The target was a transposase from Bacillota, possibly a single domain of the protein.

Target sequence: MKWDQIRNQYPERWVLVEALSAYSMNHKRNIEEMSVIAGYTNPKEAWSSYKNLHLLEPTRELYVFYTGNDYIEVIEQPFTGIRGLQ

Starting antibody Fv, numbered sequentially along each chain: VH: QVQLVQSGAEVKETGESLNISCKVSGNSSTAGWTSWVRQMPGNGLEWMGRINLRNSDTNYRPSFQGHVTISADKSTSTAYLQWRSLKASDTAMYYCAREEATDPEETSSTDVLDIWGQGTMVTVSS VL: EIVMTQSPLTLPVTPGAPASISCRSSQSLLVNNTFSLLDWYLQKPGQSPQLLIYLASFRESGVPDRFSGSGSGTDFTLKISRVEAEDVGVYYCMQTLVGQDFGQGTRLEIK

Structure prediction before any mutation:
């Protein structure tokens, strides 16, 4: 799904997504297509679900976005770990 | 609602052992991590370490590693903070704190300390 | 271990005036370009700490809307739009990216 489609299906939600088609340019990760894993009204739940799935499957390209935003922006930087795990 | 009830105040002498407790009650008492936080008289908060009541995994702040032991009893949903030999510098208020569980089967953690015990005052005289 | 630096350490405020507390981390707390892993706590005199703000900007349930959090990465601010007598206490920021580290605290006082 593209971002506009996700915003229409999950209005005013925090969405946990996996990148399906993405490229990097000018230190930004441009995500063209995503699959929605889950949507949440509570940002705590979105954060908790992202962290759990990232720890279980660290090679998946996962993100949490808020569908109230017209655009998504990902600045490339290395993930440094969660709770002292690397 | 999850609640944390700590054991009562302690007055001890240097060299004595001590075990203080934090009982987690309510729904999903084993979900997430339970932390211990120290507050020395007149000072700020210090995170000491945490334990996962489900599997007894522990993490310590390095400065507390080897100086205290964090343990748990899953059958009673109780976390413990233990000293083998108390020092006068162990005089402090000790809090347990944890996140509110959102789902009994949830294994994830927000790391937010939204539920706090009432504190256990430990006074160690030399 | 992440060093958390708060300023000011003591904040005298006239009732009804705004207040602002700064917290800086020694490394970025931003994850997934979305969440900064920074929480704010208040310890009122004689009480256990209580959560005010989580993930830099979200108010915990029951926290008045005069409290707001902002910032991302390494620089964070807690604001109180109109200080009330019940707001007296020590405010702590805490990072949750690598272990957990509190700032040294900011004591808010009514003058």
């Amino acid at each position: 799904m593209k971002w506009d489609q996700i915003r229409n299906q999950y209005p005013e939600r925090w969405v946990l997504v996996e990148a399906l088609s993405a490229y990097s340019m000018n230190h930004k990760r441009n995500i063209e297509e995503m699959s929605v894993i889950a949507g949440y009204t509570n940002p705590k739940e979105a954060w908790s679900s992202y962290k759990n799935l990232h720890l279980l499957e660290p090679t998946r390209e996962l993100y949490v976005f808020y569908t109230g935003n017209d655009y998504i922006e990902v600045i490339e930087q290395p993930f440094t770990g969660i709770r002292g795990l690397q | 609602q999850v609640q944390l009830v700590q054991s009562g105040a302690e007055v001890k002498e240097t060299g004595e052992s001590l075990n203080i407790s934090c009982k987690v009650s309510g729904n999903s008492s084993t979900a997430g991590w339970t932390s211990w936080v120290r507050q020395m008289p007149g000072n700020g908060l210090e995170w000491m370490g945490r334990i996962n009541l489900r599997n007894s995994d522990t993490n310590y702040r390095p400065s507390f590693q080897g100086h205290v032991t964090i343990s748990a009893d899953k059958s009673t949903s109780t976390a413990y903070l233990q000293w083998r030999s108390l020092k006068a510098s162990d005089t402090a208020m000790y809090y347990c704190a944890r996140e509110e569980a959102t789902d009994p089967e949830e294994t994830s953690s927000t790391d937010v300390l939204d539920i706090w015990g009432q504190g256990t005052m430990v006074t160690v005289s030399s | 271990e992440i060093v958390m630096t708060q300023s000011p350490l003591t904040l005298p405020v006239t009732p009804g005036a705004p207040a602002s507390i700064s917290c800086r981390s020694s490394q970025s707390l931003l994850v997934n370009n979305t969440f900064s892993l920074l929480d704010w706590y208040l310890q009122k005199p004689g009480q256990s700490p209580q959560l005010l703000i989580y993930l830099a900007s979200f108010r915990e349930s029951g926290v008045p809307d005069r409290f707001s959090g902002s910032g991302s990465g390494t620089d964070f601010t807690l604001k109180i739009s109109r200080v009330e007598a019940e707001d007296v206490g020590v405010y702590y920021c805490m990072q949750t990216l690598v272990g957990q580290d509190f700032g040294q605290g900011t004591r808010l006082e009514i003058k």

All structures and binding outcomes described here were computational predictions, and none was measured experimentally.

Design 1 introduced VL Gly99Val in CDR-L3, and predicted binding was essentially unchanged. Neither glycine nor valine made a persistent contact with the target, so the added branched side chain apparently had nothing to engage. The starting design remained the incumbent.

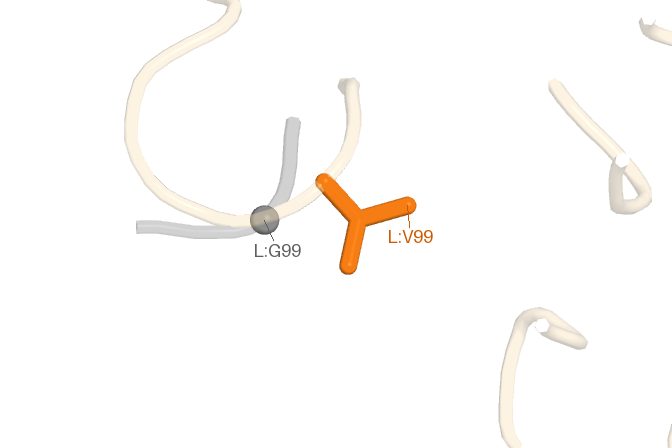
VL Gly99Val, with no target residue near enough to draw; close-ups show the old side chain in gray, the new one in orange and target residues in blue. The close-ups each come from a single predicted structure, whose polar contacts are dashed; a bond that most other predictions lack is treated as absent in the text.

Design 2 carried VL Thr34Gly in CDR-L1. The modelled interface deteriorated sharply, and the substitution was discarded. Threonine had hydrogen-bonded to the backbone of target Val64 and packed against that strand residue, whereas the glycine variant could not be placed on the target with confidence. Removing the side chain probably cost an anchor and may also have loosened the loop.

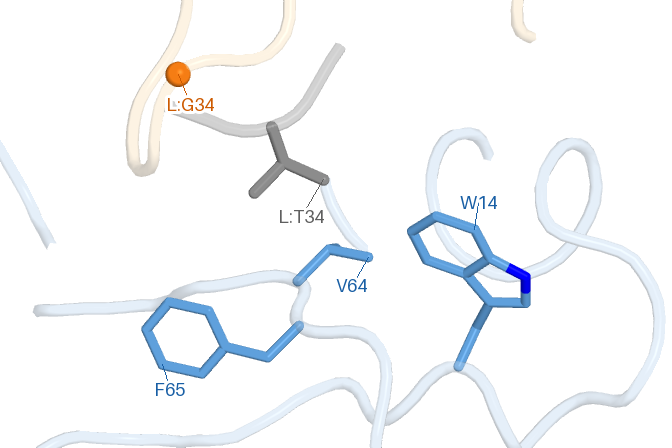
VL Thr34Gly with target Trp14, Val64 and Phe65.

Design 3 combined VH Thr102Ile/VL Asn32Trp, in CDR-H3 and CDR-L1 respectively, and scored far above the incumbent. VH Thr102 had only grazed target Glu45, while isoleucine packed against both Lys44 and Glu45. VL Asn32 had rested on target Tyr50 and Tyr63; tryptophan kept these contacts and added Trp47, Val64, Phe65, Val74 and Ile82. The binding orientation shifted, bringing VL Thr34 against target Phe65 and VL Phe35 against Pro43, while VL Leu55 left Trp47. A large indole plausibly suited this aromatic and aliphatic surface better than a small amide, although the contributions of the two substitutions could not be separated. This design became the incumbent.

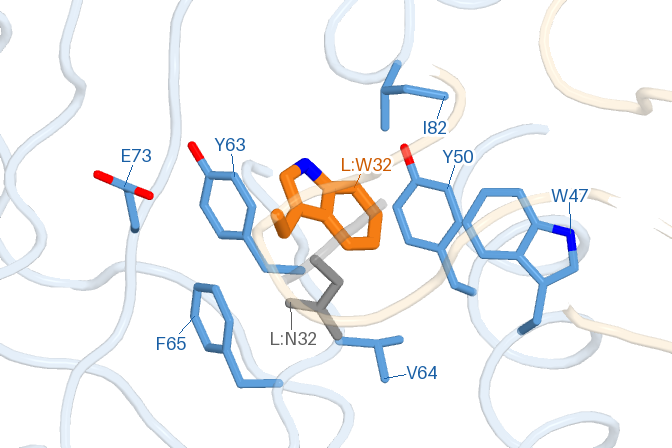
VL Asn32Trp with target Trp47, Tyr50, Tyr63, Val64, Phe65, Glu73 and Ile82, the old binder superposed on the new pose.

In design 4, VL Phe58Arg in CDR-L2 was predicted to weaken binding greatly. Phenylalanine had lain against target Trp14 and Pro43, and with arginine no reliable binding orientation emerged. A flexible, charged side chain was presumably a poor replacement for a flat ring against these nonpolar partners. The incumbent was retained.

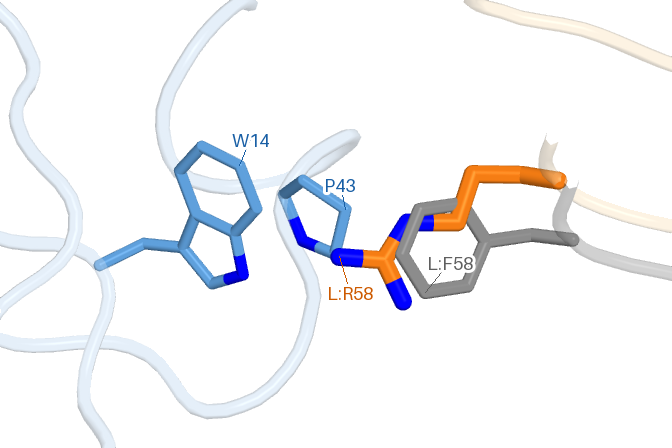
VL Phe58Arg with target Trp14 and Pro43.

Design 5 paired VL Phe35Leu/Leu37Val, both in CDR-L1, and the predicted effect was strongly negative. Leu35 kept phenylalanine's contacts with target Trp14, Trp47 and Val64 but lost Pro43, while Val37 still touched Trp47, as leucine had. VL Trp32 also lost target Phe65, and VH Ile102 lost Lys44. Two smaller side chains may have underfilled the space around target Trp47, but the loss could not be assigned to either alone. Neither was kept.

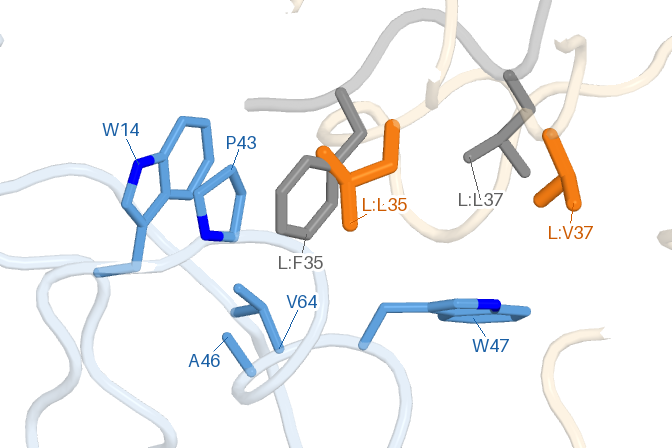
VL Phe35Leu/Leu37Val with target Trp14, Pro43, Ala46, Trp47 and Val64.

Design 6, with VH Glu100Gln in CDR-H3, scored about level with the incumbent and did not replace it. Glutamate had packed against target Lys44 and formed a salt bridge with it, whereas neutral glutamine made no lasting contact. This ion pair therefore appeared dispensable, perhaps because VL Glu60 offered the same lysine another acidic partner.

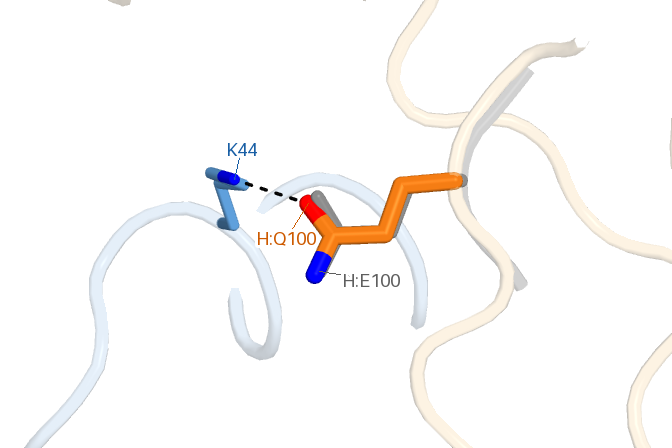
VH Glu100Gln with target Lys44.

Design 7 placed Tyr54Leu in the VL framework, and predicted binding was reduced. Tyrosine had packed against target Lys44, which leucine did not steadily reach. The salt bridge between VL Glu60 and that lysine also disappeared, as did the contacts of VL Val31 and Leu97 with target Ile82. The aromatic ring may have supported the lysine's aliphatic stem and positioned it for ion pairing. The tyrosine was retained.

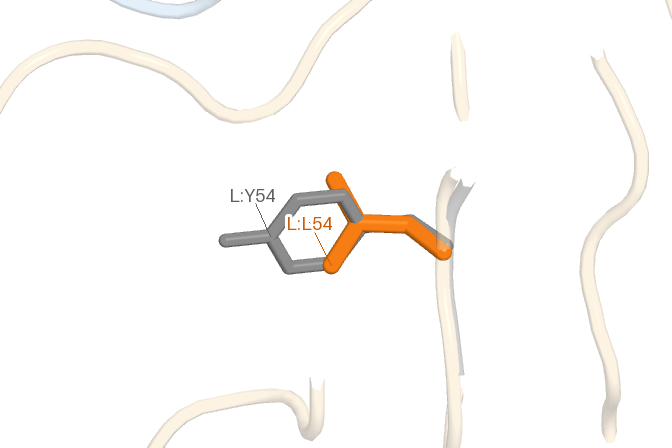
VL Tyr54Leu, the old binder superposed on the new pose, with no target residue near enough to draw.

With VH Thr107Lys in CDR-H3, design 8 improved the modelled interface. Threonine had made only marginal contact with target Asn52 in the incumbent. Lysine hydrogen-bonded to Asn52 through its backbone and packed against target Leu56. Nearby, the VH Ser109 backbone gained a hydrogen bond to target Ser48 and VH Asp111 gained one to Trp47, although VL Val31 lost Ile82. Since the lysine formed no salt bridge, the benefit more likely came from its length and a better seating of the loop along the target helix than from its charge. This design became the incumbent.

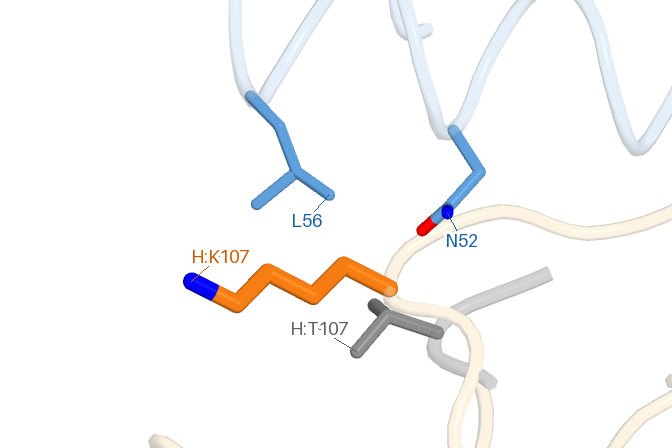
VH Thr107Lys with target Asn52 and Leu56.

Design 9 introduced VL Phe58Tyr in CDR-L2 and was predicted to strengthen binding. Tyrosine preserved the ring packing against target Trp14 and Pro43. VL Phe35 additionally reached target Ala46, while VH Ile102 lost Lys44. No hydrogen bond from the new hydroxyl to the target was evident, so the contacts did not fully explain the gain. The substitution was carried forward in the new incumbent.

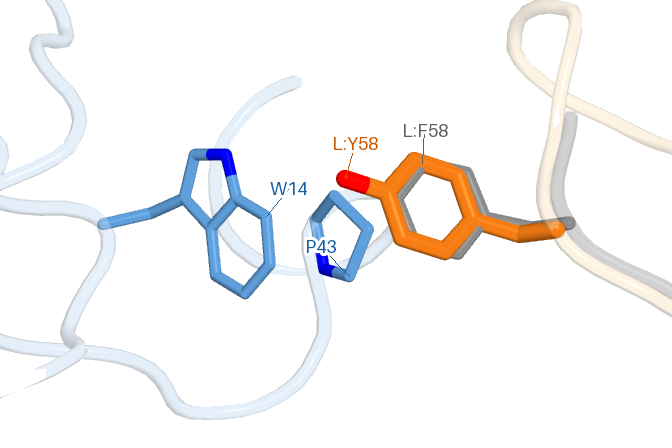
VL Phe58Tyr with target Trp14 and Pro43.

Design 10 carried VL Phe35Ile in CDR-L1 and scored far below the incumbent. Phenylalanine had spanned target Trp14, Pro43, Ala46, Trp47 and Val64, of which isoleucine kept only Trp14 and Val64. The neighbouring VL Thr34 also stopped packing against Val64. Consistent with design 5, a smaller aliphatic side chain seemed unable to bridge the target's helix and strands as the ring had. The substitution was rejected.

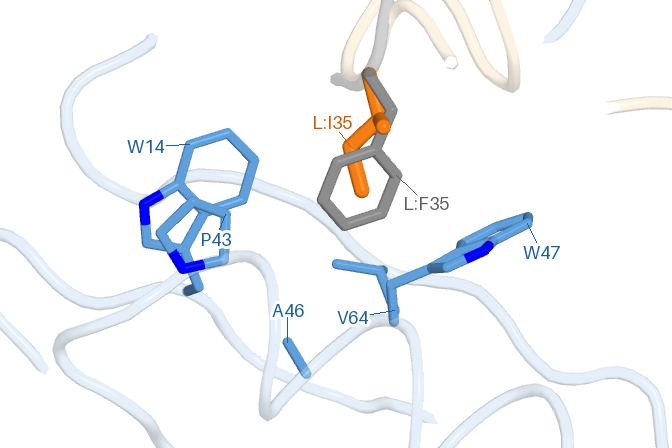
VL Phe35Ile with target Trp14, Pro43, Ala46, Trp47 and Val64.

In design 11, VL Thr34Ser in CDR-L1 caused the modelled interface to deteriorate markedly. Serine preserved the hydrogen bond to the backbone of target Val64 but lost threonine's packing against Val64 and Phe65. VL Phe35 also lost target Pro43 and Ala46. Together with the glycine variant, this suggested that the position needed threonine's methyl group and that a hydroxyl alone was insufficient. The incumbent stood.

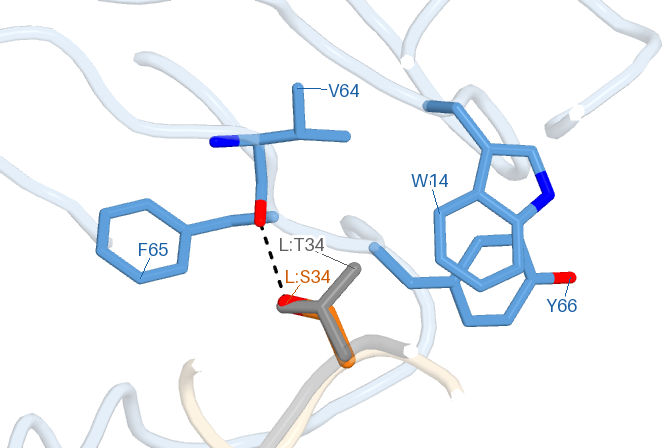
VL Thr34Ser with target Trp14, Val64, Phe65 and Tyr66.

Design 12 combined VH Ile102Gly/VL Thr96Ser, in CDR-H3 and CDR-L3 respectively, and predicted binding was greatly reduced. Glycine gave up isoleucine's packing against target Glu45, while neither residue at VL position 96 steadily touched the target. VH Val112 gained target Lys44, and VL Phe35 lost Ala46. Lost packing and a more flexible CDR-H3 offered one explanation, but an indirect effect of the serine could not be excluded. Both substitutions were dropped.

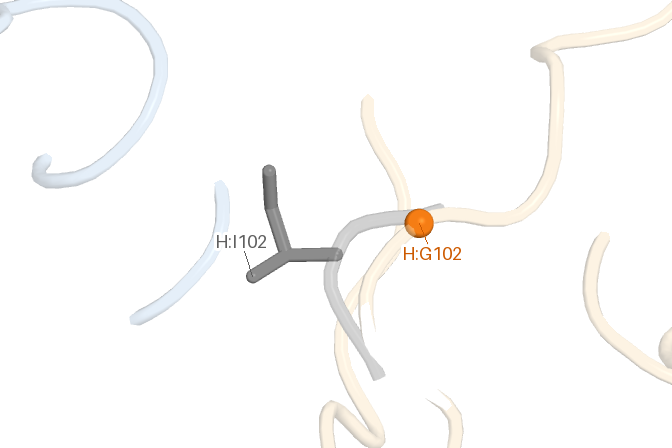
VH Ile102Gly, the old binder superposed on the new pose, with no target residue near enough to draw.

For design 13, with VL Leu97Lys in CDR-L3, the predicted effect was large and negative. Leucine had packed against target Ile82 in a loop near the C terminus. Lysine instead made backbone-to-backbone hydrogen bonds with Ile82 and Arg83, and VL Phe35 lost target Ala46. These bonds apparently did not compensate for the lost hydrophobic contact, and a positive charge near target Arg83 may have added a penalty. Leucine was retained.

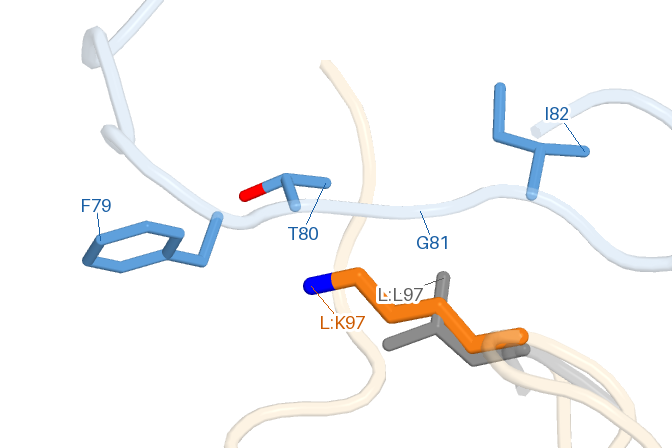
VL Leu97Lys with target Phe79, Thr80, Gly81 and Ile82.

Design 14 introduced VH Arg50Tyr in CDR-H2 and scored below the incumbent. Arginine had made no persistent target contact, whereas tyrosine packed against target Arg83. However, VH Ser108 lost its hydrogen bond to the backbone of target Ser48 and its packing on Asn52, and VH Asp111 lost its hydrogen bond to Trp47. The new contact may thus have come at the cost of disturbing CDR-H3. The substitution was not adopted.

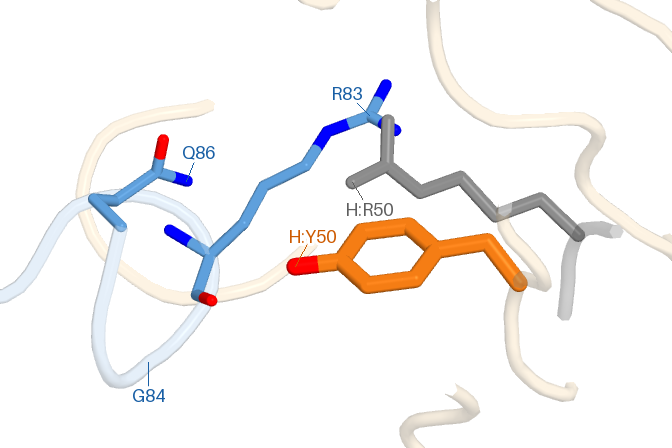
VH Arg50Tyr with target Arg83, Gly84 and Gln86.

Design 15 carried VL Tyr58Gln in CDR-L2 and was predicted to weaken binding substantially. Glutamine still touched target Pro43 but lost tyrosine's contact with Trp14. The hydrogen bonds from VH Lys107 to target Asn52 and from VH Asp111 to Trp47 also disappeared. Across phenylalanine, tyrosine, arginine and glutamine, the results pointed to a need for an aromatic ring at this position. The incumbent was unchanged.

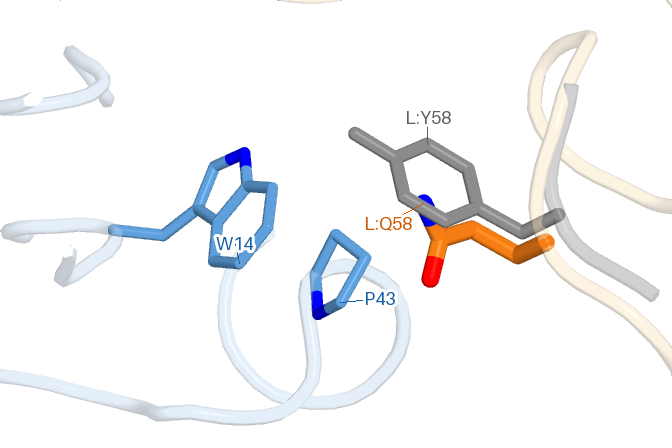
VL Tyr58Gln with target Trp14 and Pro43.

The best design overall was design 9, which carried VH Thr102Ile/Thr107Lys and VL Asn32Trp/Phe58Tyr. It scored far above the starting design, and its interface was modelled with confidence.

Final sequence: VH: QVQLVQSGAEVKETGESLNISCKVSGNSSTAGWTSWVRQMPGNGLEWMGRINLRNSDTNYRPSFQGHVTISADKSTSTAYLQWRSLKASDTAMYYCAREEAIDPEEKSSTDVLDIWGQGTMVTVSS VL: EIVMTQSPLTLPVTPGAPASISCRSSQSLLVWNTFSLLDWYLQKPGQSPQLLIYLASYRESGVPDRFSGSGSGTDFTLKISRVEAEDVGVYYCMQTLVGQDFGQGTRLEIK

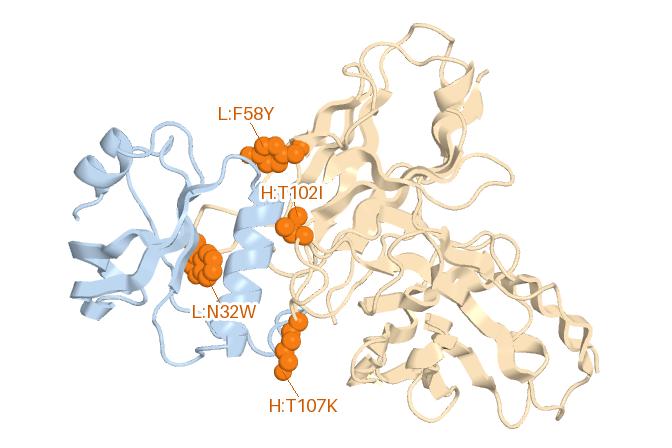
The final complex, with the target in pale blue, the binder in pale orange and side chains that differ from the start as orange spheres.

Overall, the predictions favored broad aromatic and hydrophobic coverage of the target surface around Trp14, Pro43, Trp47, Tyr50 and Val64. CDR-L1 supplied much of it, through a phenylalanine at VL 35 and a threonine at VL 34 that both packed against target Val64 and hydrogen-bonded to its backbone. Tryptophan at VL 32 and isoleucine at VH 102 were favored as a pair. Target Trp14 and Pro43 were best met by an aromatic residue at VL 58, preferably tyrosine, target Lys44 by tyrosine at VL 54, and target Ile82 by leucine at VL 97. Along the helix bearing target Ser48, Lys51 and Asn52, the models favored a CDR-H3 with lysine at VH 107 and with the hydrogen bonds of VH Ser108 and Asp111 intact.

The predictions disfavored shrinking the CDR-L1 anchors, replacing the residues at VL 58 or VL 97 with flexible polar or charged ones, and adding a peripheral contact at the expense of CDR-H3 hydrogen bonds. The charge of VH Glu100 and the choice of glycine or valine at VL 99 made little predicted difference.